# Designing a nanobody against a DUF4440 domain-containing protein

Our target is a DUF4440 domain-containing protein from Bacteroidota.

Target sequence: MYCKDGMILPPGADIIKGREAIKQRWILPEGVSVPYHKITPTEISVKDNWAYDVGYYEGTSIKRNGDKVKFKGKYVIVWKKEDDDWKIYADAWNGIN

Starting nanobody, numbered sequentially rather than by an antibody scheme: QVQLQESGGGLVAAGGSLRLSCAASGNIFGILPEGWYRQAPGKERELVASILHGVITAYADSVKGRFTISRDNAKNTVYLAMASLKPEDTAVYYCAALVRVAFDDGGGPGLTKKYWGQGTQVTVSS

The predicted pose of the binder on its target:
Amino acid sequence: MYCKDGMILPPGADIIKGREAIKQRWILPEGVSVPYHKITPTEISVKDNWAYDVGYYEGTSIKRNGDKVKFKGKYVIVWKKEDDDWKIYADAWNGIN
Amino acid sequence: QVQLQESGGGLVAAGGSLRLSCAASGNIFGILPEGWYRQAPGKERELVASILHGVITAYADSVKGRFTISRDNAKNTVYLAMASLKPEDTAVYYCAALVRVAFDDGGGPGLTKKYWGQGTQVTVSS
Repeated sequence: MYCKDGMILPPGADIIKGREAIKQRWILPEGVSVPYHKITPTEISVKDNWAYDVGYYEGTSIKRNGDKVKFKGKYVIVWKKEDDDWKIYADAWNGIN
Repeated sequence: QVQLQESGGGLVAAGGSLRLSCAASGNIFGILPEGWYRQAPGKERELVASILHGVITAYADSVKGRFTISRDNAKNTVYLAMASLKPEDTAVYYCAALVRVAFDDGGGPGLTKKYWGQGTQVTVSS
């Protein structure tokens, strides 16, 4: 999914580099579900083994305690084709209040 | 809850064709890359083809020119058209999709979650 040397740029935090560090950051809490999710890409373009992908995301998650959280935001993803697979090289996002 | 449902597998003679379908159920729209994977007996699961937002594709070398991945956004369905099938293509085929999730205060996604289908058997006889 992520490149071995991939990175994420979360809001309000430093850049996290490396597939293993990214996996540790993305541990899904038990009991959380996402009954609604939508991605709206606005621009995607390919150059050789690279692609950039810009868009919006929104959805609803249900926390373990049953609380519903609506979220929306915007993203830029840089994709790299690696081993015949499109993997995330860089993933930056932030919310829209 | 997101669910992926494959169909279209079966037994086919070498040189034949099949079209696999992967329908996403639940409230998923415009998901990040969708892909087809396969697993032959005694082997690791391998990527066959992937598609970013219905337009940007990638294929394993072993299937280039024979398989085509596509997406029908109106039906929320991803297809794998397989032609010139070989016995080596025999495997269980899985579809997979990524969704960006948020489980914090909605300021940013906490996880990109990968969902898998149940798998559909493709058997190519000589």

Every structure and binding effect here is a computed prediction that still needs testing in the laboratory.

## 1. L32I/P109D/L111R

Our first mutant, L32I/P109D/L111R, leaves the predicted stability of the complex about the same. Isoleucine keeps the leucine's contact with target I39, and D109 finds no lasting partner. R111 gives up target W26 and L28 to hydrogen-bond with the backbone of target R25, bringing like charges together. Gains and losses may cancel, and we keep the starting design.

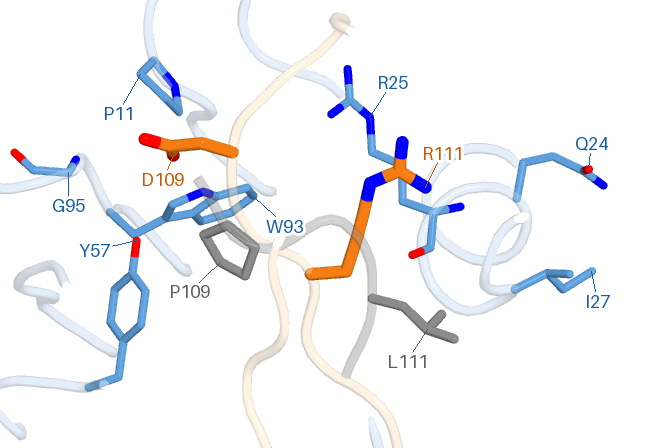
L111R and P109D near target R25 and W93, with old side chains gray, new ones orange and target residues blue. Only one of the repeated predictions is pictured each time, with dashes for its possible hydrogen bonds; a bond that most other predictions lack is treated as absent in the text.

## 2. R100Y/G106D

R100Y/G106D is predicted to destabilize the complex. In CDR3, R100 lies against target Y57 and forms a salt bridge with target D91, whereas G106 only grazes the surface. Losing that charge pair is a plausible cause, but the mutant cannot be placed reliably, and either mutation could be responsible.

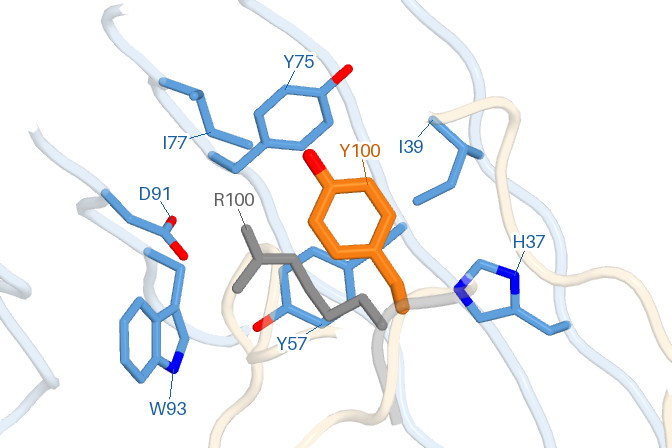
R100Y, laid onto the earlier pose, near target H37, Y57 and D91.

## 3. S50Y

On its own, S50Y is predicted to destabilize the complex. This CDR2 serine just brushes target D85 and W86. With tyrosine, no dependable binding arrangement emerges, perhaps because the ring has too little room.

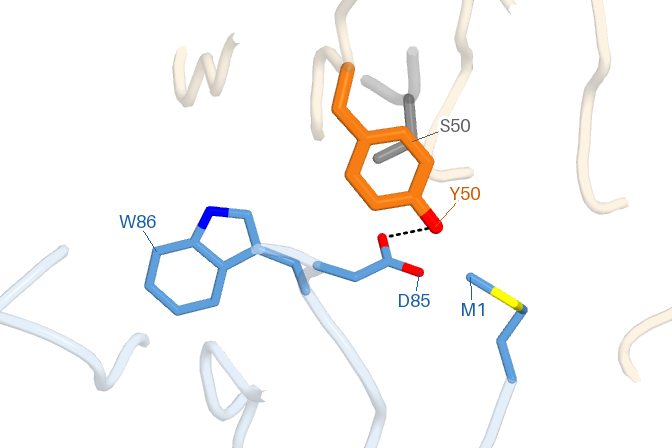
S50Y beside target M1, D85 and W86.

## 4. Y59K/G106T

With Y59K/G106T, predicted stability hardly moves. Both original residues are peripheral, and neither replacement engages the target consistently. Elsewhere, binder V55 reaches target I44 while binder K64 loses its salt bridge to target D84. The starting design remains the running best.

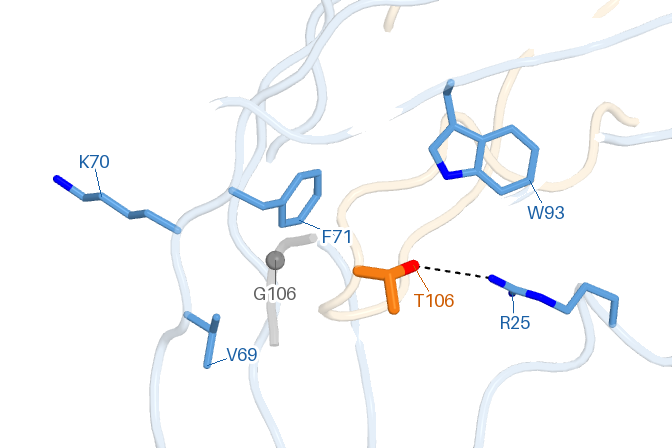
G106T near target V69, K70 and F71.

## 5. G30Q/I56W/V101L

The triple mutant G30Q/I56W/V101L is predicted to destabilize the complex. Before mutation, I56 nestles among target I44, V46 and W86, V101 touches target V34, and G30 skims target I39. Tryptophan may overfill the first site, but all three residues grow and the mutant's placement is uncertain, so we cannot assign blame.

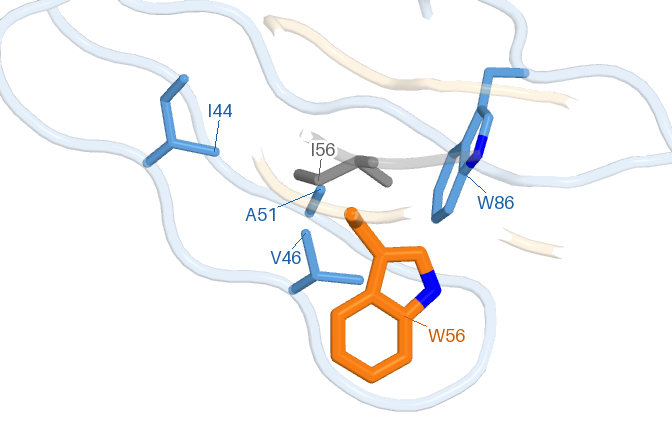
I56W among target I44, V46, A51 and W86.

## 6. H53R/A58N

H53R/A58N, both in CDR2, is predicted to stabilize the complex and becomes the running best. The histidine hydrogen-bonds to target D53; arginine makes this a salt bridge, keeps contact with target P41 and I44, and extends to target I39. N58 hydrogen-bonds to target K81 and the backbone of target D84, which alanine's side chain cannot do. Either or both may explain the gain.

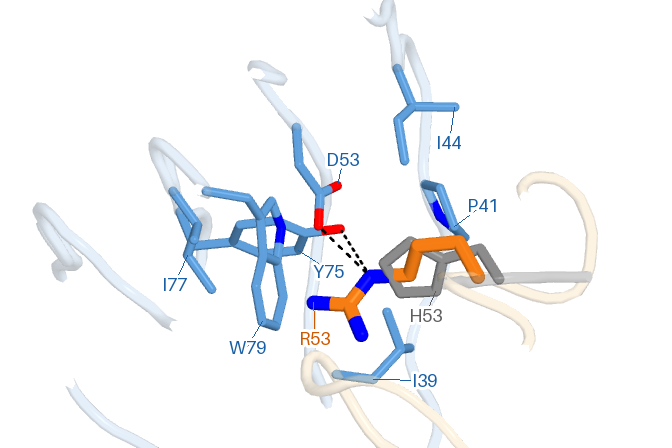
H53R near target I39, P41, I44 and D53.

## 7. D105P

Next is D105P, which is predicted to destabilize the complex severely. The aspartate has only glancing contacts with target K72 and residues 95 to 97, so lost contacts explain little. The mutant has no trustworthy placement; perhaps proline restricts a shape that CDR3 needs in this particular design.

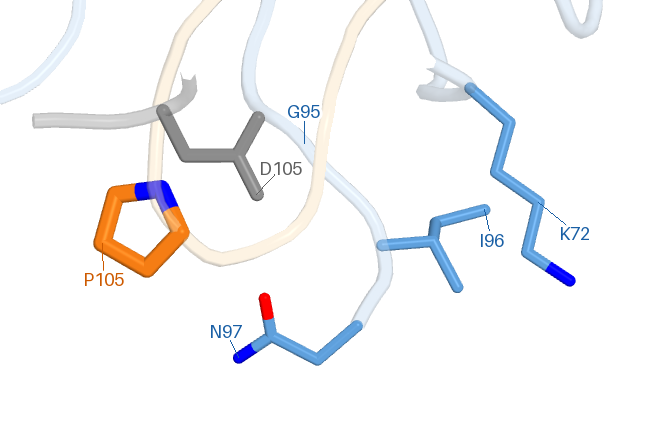
D105P, laid onto the earlier pose, near target K72, G95, I96 and N97.

## 8. R53T/D105A/G106D

For R53T/D105A/G106D, the prediction is a strongly destabilized complex. Threonine cannot reproduce the arginine's salt bridge to target D53, while the two CDR3 positions have little target contact to lose. With three mutations and no reliable model of the bound mutant, the cause stays open.

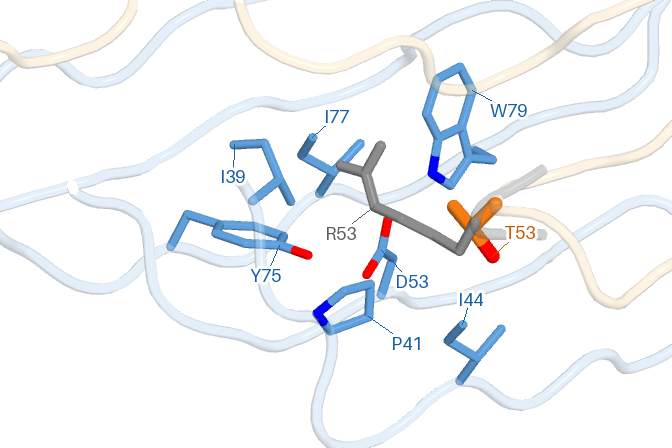
R53T near target P41, I44, D53 and Y75.

## 9. N58R/K114E

N58R/K114E is also predicted to destabilize the complex greatly. It removes the asparagine that bonds to target K81 and D84, and the lysine resting against target M1. Arginine might be repelled by K81, but the mutant does not settle into a credible arrangement, so that is conjecture.

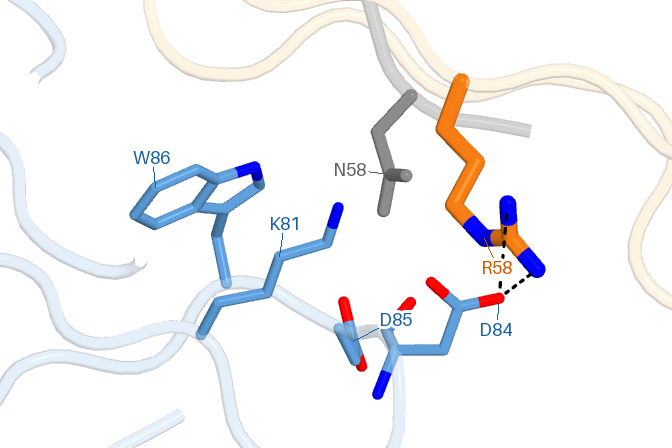
N58R near target K81, D84, D85 and W86.

## 10. V55R/L111P

Now consider V55R/L111P, which is predicted to destabilize the complex. R55 gains contact with target I44, and P111 keeps target I8 and W26 while trading R25 for Y2 and W93. However, the nanobody shifts, and its A102 loses a backbone hydrogen bond to target S61. Extra contacts apparently need not mean a better fit.

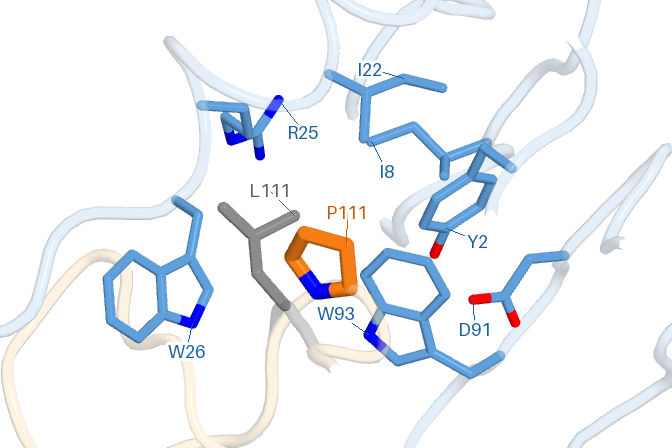
L111P among target Y2, I8, W26 and W93.

## 11. F29D/P33L

In CDR1, F29D/P33L is predicted to stabilize the complex, and we carry both mutations forward. Neither old residue holds a steady contact in the preceding running best. The nanobody now repositions: D29 lies against target K38 and bonds backbone to backbone with target I39, while L33 meets target W79 and W86. Leucine suits those aromatic surfaces, though we cannot divide the credit.

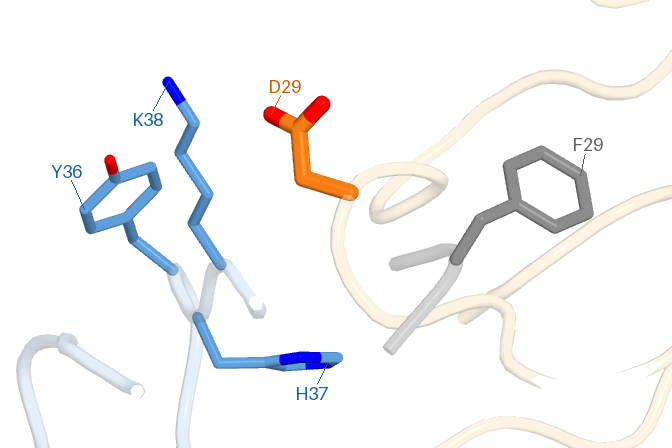
F29D beside target Y36, H37 and K38.

## 12. R53V/G107F

R53V/G107F makes no clear difference to predicted stability. Valine retains contact with target P41 and I44 but loses the bonds to target D53 and Y75. F107 exchanges glycine's backbone bond to target R25 for contact with target L28 and P29, possibly compensating. So the salt bridge is dispensable in this combination, although the running best keeps its arginine.

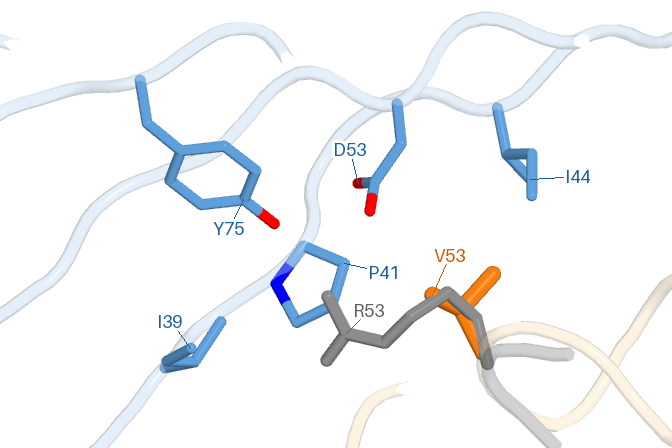
R53V near target P41, I44, D53 and Y75.

## 13. G30N/N58L

Predicted stability is essentially unchanged by G30N/N58L. N30 adds hydrogen bonds to the backbone of target H37 and I39, but binder D29 loses its own bond to I39. L58 touches target K81 and D85 without the asparagine's hydrogen bonds. This looks like an even trade, and we keep neither mutation.

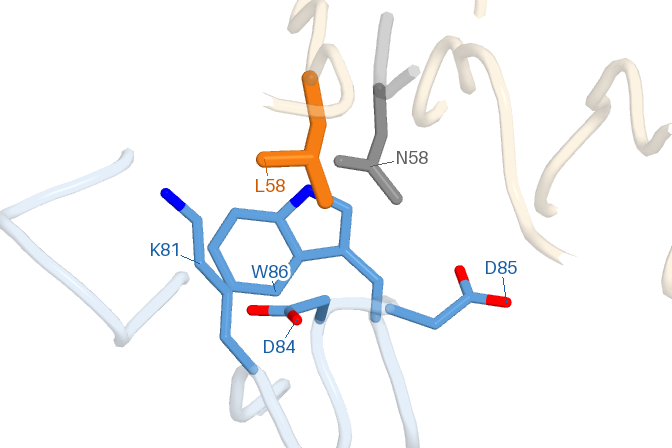
N58L near target K81, D84 and D85.

## 14. G110F/T112Y

G110F/T112Y is predicted to stabilize the complex, giving a new running best. Where glycine makes only faint contact, F110 sits against target H37, Y57 and W93. Residue 112 leaves target M1 for Y2 and I88, and hydrogen-bonds to target D91. Binder K114 also gains a salt bridge with target D85. Together, the two rings probably cover hydrophobic surface that the smaller residues could not.

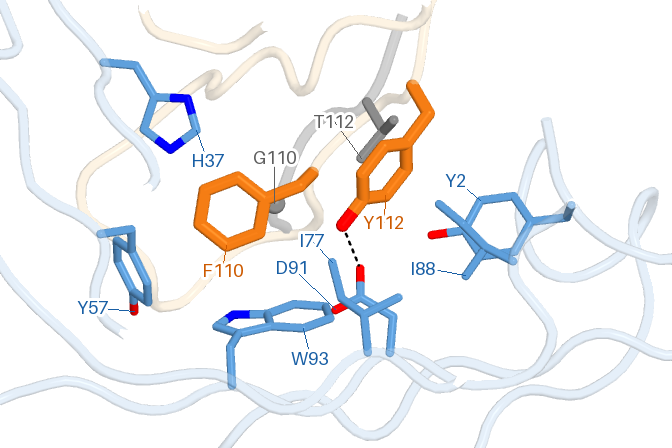
T112Y and G110F among target Y2, H37, Y57, D91 and W93.

## 15. P109D

P109D, this time alone, is predicted to stabilize the complex and joins the running best. Proline rests against target R25 and W26; aspartate forms a salt bridge with R25, and binder F110 now reaches target F71. Our first mutant included P109D without this bridge, so its value seems to depend on the surrounding loop.

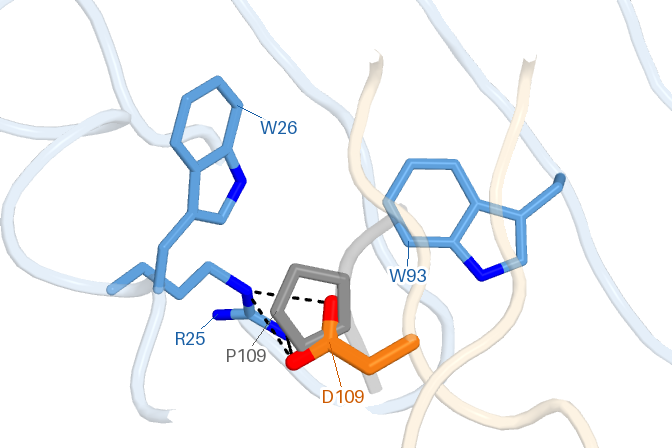
P109D near target R25, W26 and W93.

## 16. D29N/G30N/D105P

D29N/G30N/D105P is predicted to stabilize the complex, and we keep all three mutations. N29 preserves the aspartate's contacts with target K38 and I39, and N30 settles against target H37. In place of an aspartate skimming target K63, P105 touches target V32 and makes a backbone hydrogen bond to target S61.

Recall that D105P alone was strongly unfavorable in mutant 7. The loop now faces a different patch, which may accommodate proline, although this mutant does not isolate its contribution.

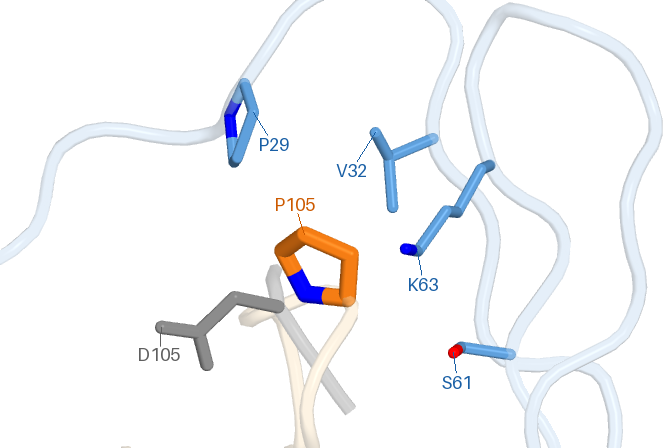
D105P near target P29, V32, S61 and K63.

## What this target wants from a binder

Mutant 16 is the best design overall. Relative to the start it carries F29N/G30N/P33L/H53R/A58N/D105P/P109D/G110F/T112Y, and it is predicted to form a far more stable complex, with a confidently modelled interface.

Final nanobody: QVQLQESGGGLVAAGGSLRLSCAASGNINNILLEGWYRQAPGKERELVASILRGVITNYADSVKGRFTISRDNAKNTVYLAMASLKPEDTAVYYCAALVRVAFDPGGGDFLYKKYWGQGTQVTVSS

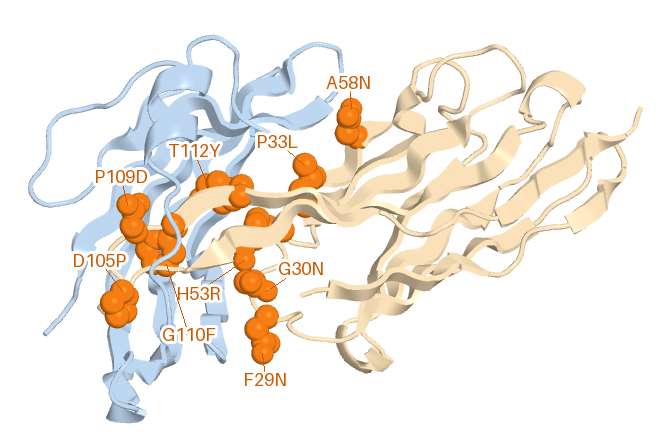
The final complex, with the target pale blue, the nanobody pale orange and side chains that differ from the start as orange spheres.

The predictions favor hydrophobic coverage of two regions. Binder leucines 32, 33 and 52, with I56, cover target I39, I44, V46, W79 and W86. In CDR3, aromatic residues at 110 and 112 meet target Y2, Y57, F71 and W93, while F103 and L111 lie against target W26.

Around these regions, the predictions favor matched polar partners. The clearest is binder D109 opposite target R25, the only mutation predicted to help on its own. Binder R53 pairs with target D53, and binder N58 with target K81, though both can be exchanged without loss in some combinations. Binder residue 29 bonds to target I39 through its backbone, with either aspartate or asparagine, and R100 holds target H37 and Y57.

The predictions argue against tyrosine at binder position 50. More tentatively, since they were tried only alongside other mutations, they discourage I56W, N58R, R100Y and L111P. Finally, they favor judging each mutation in its current setting: both P109D and D105P fare differently once the residues around them have changed.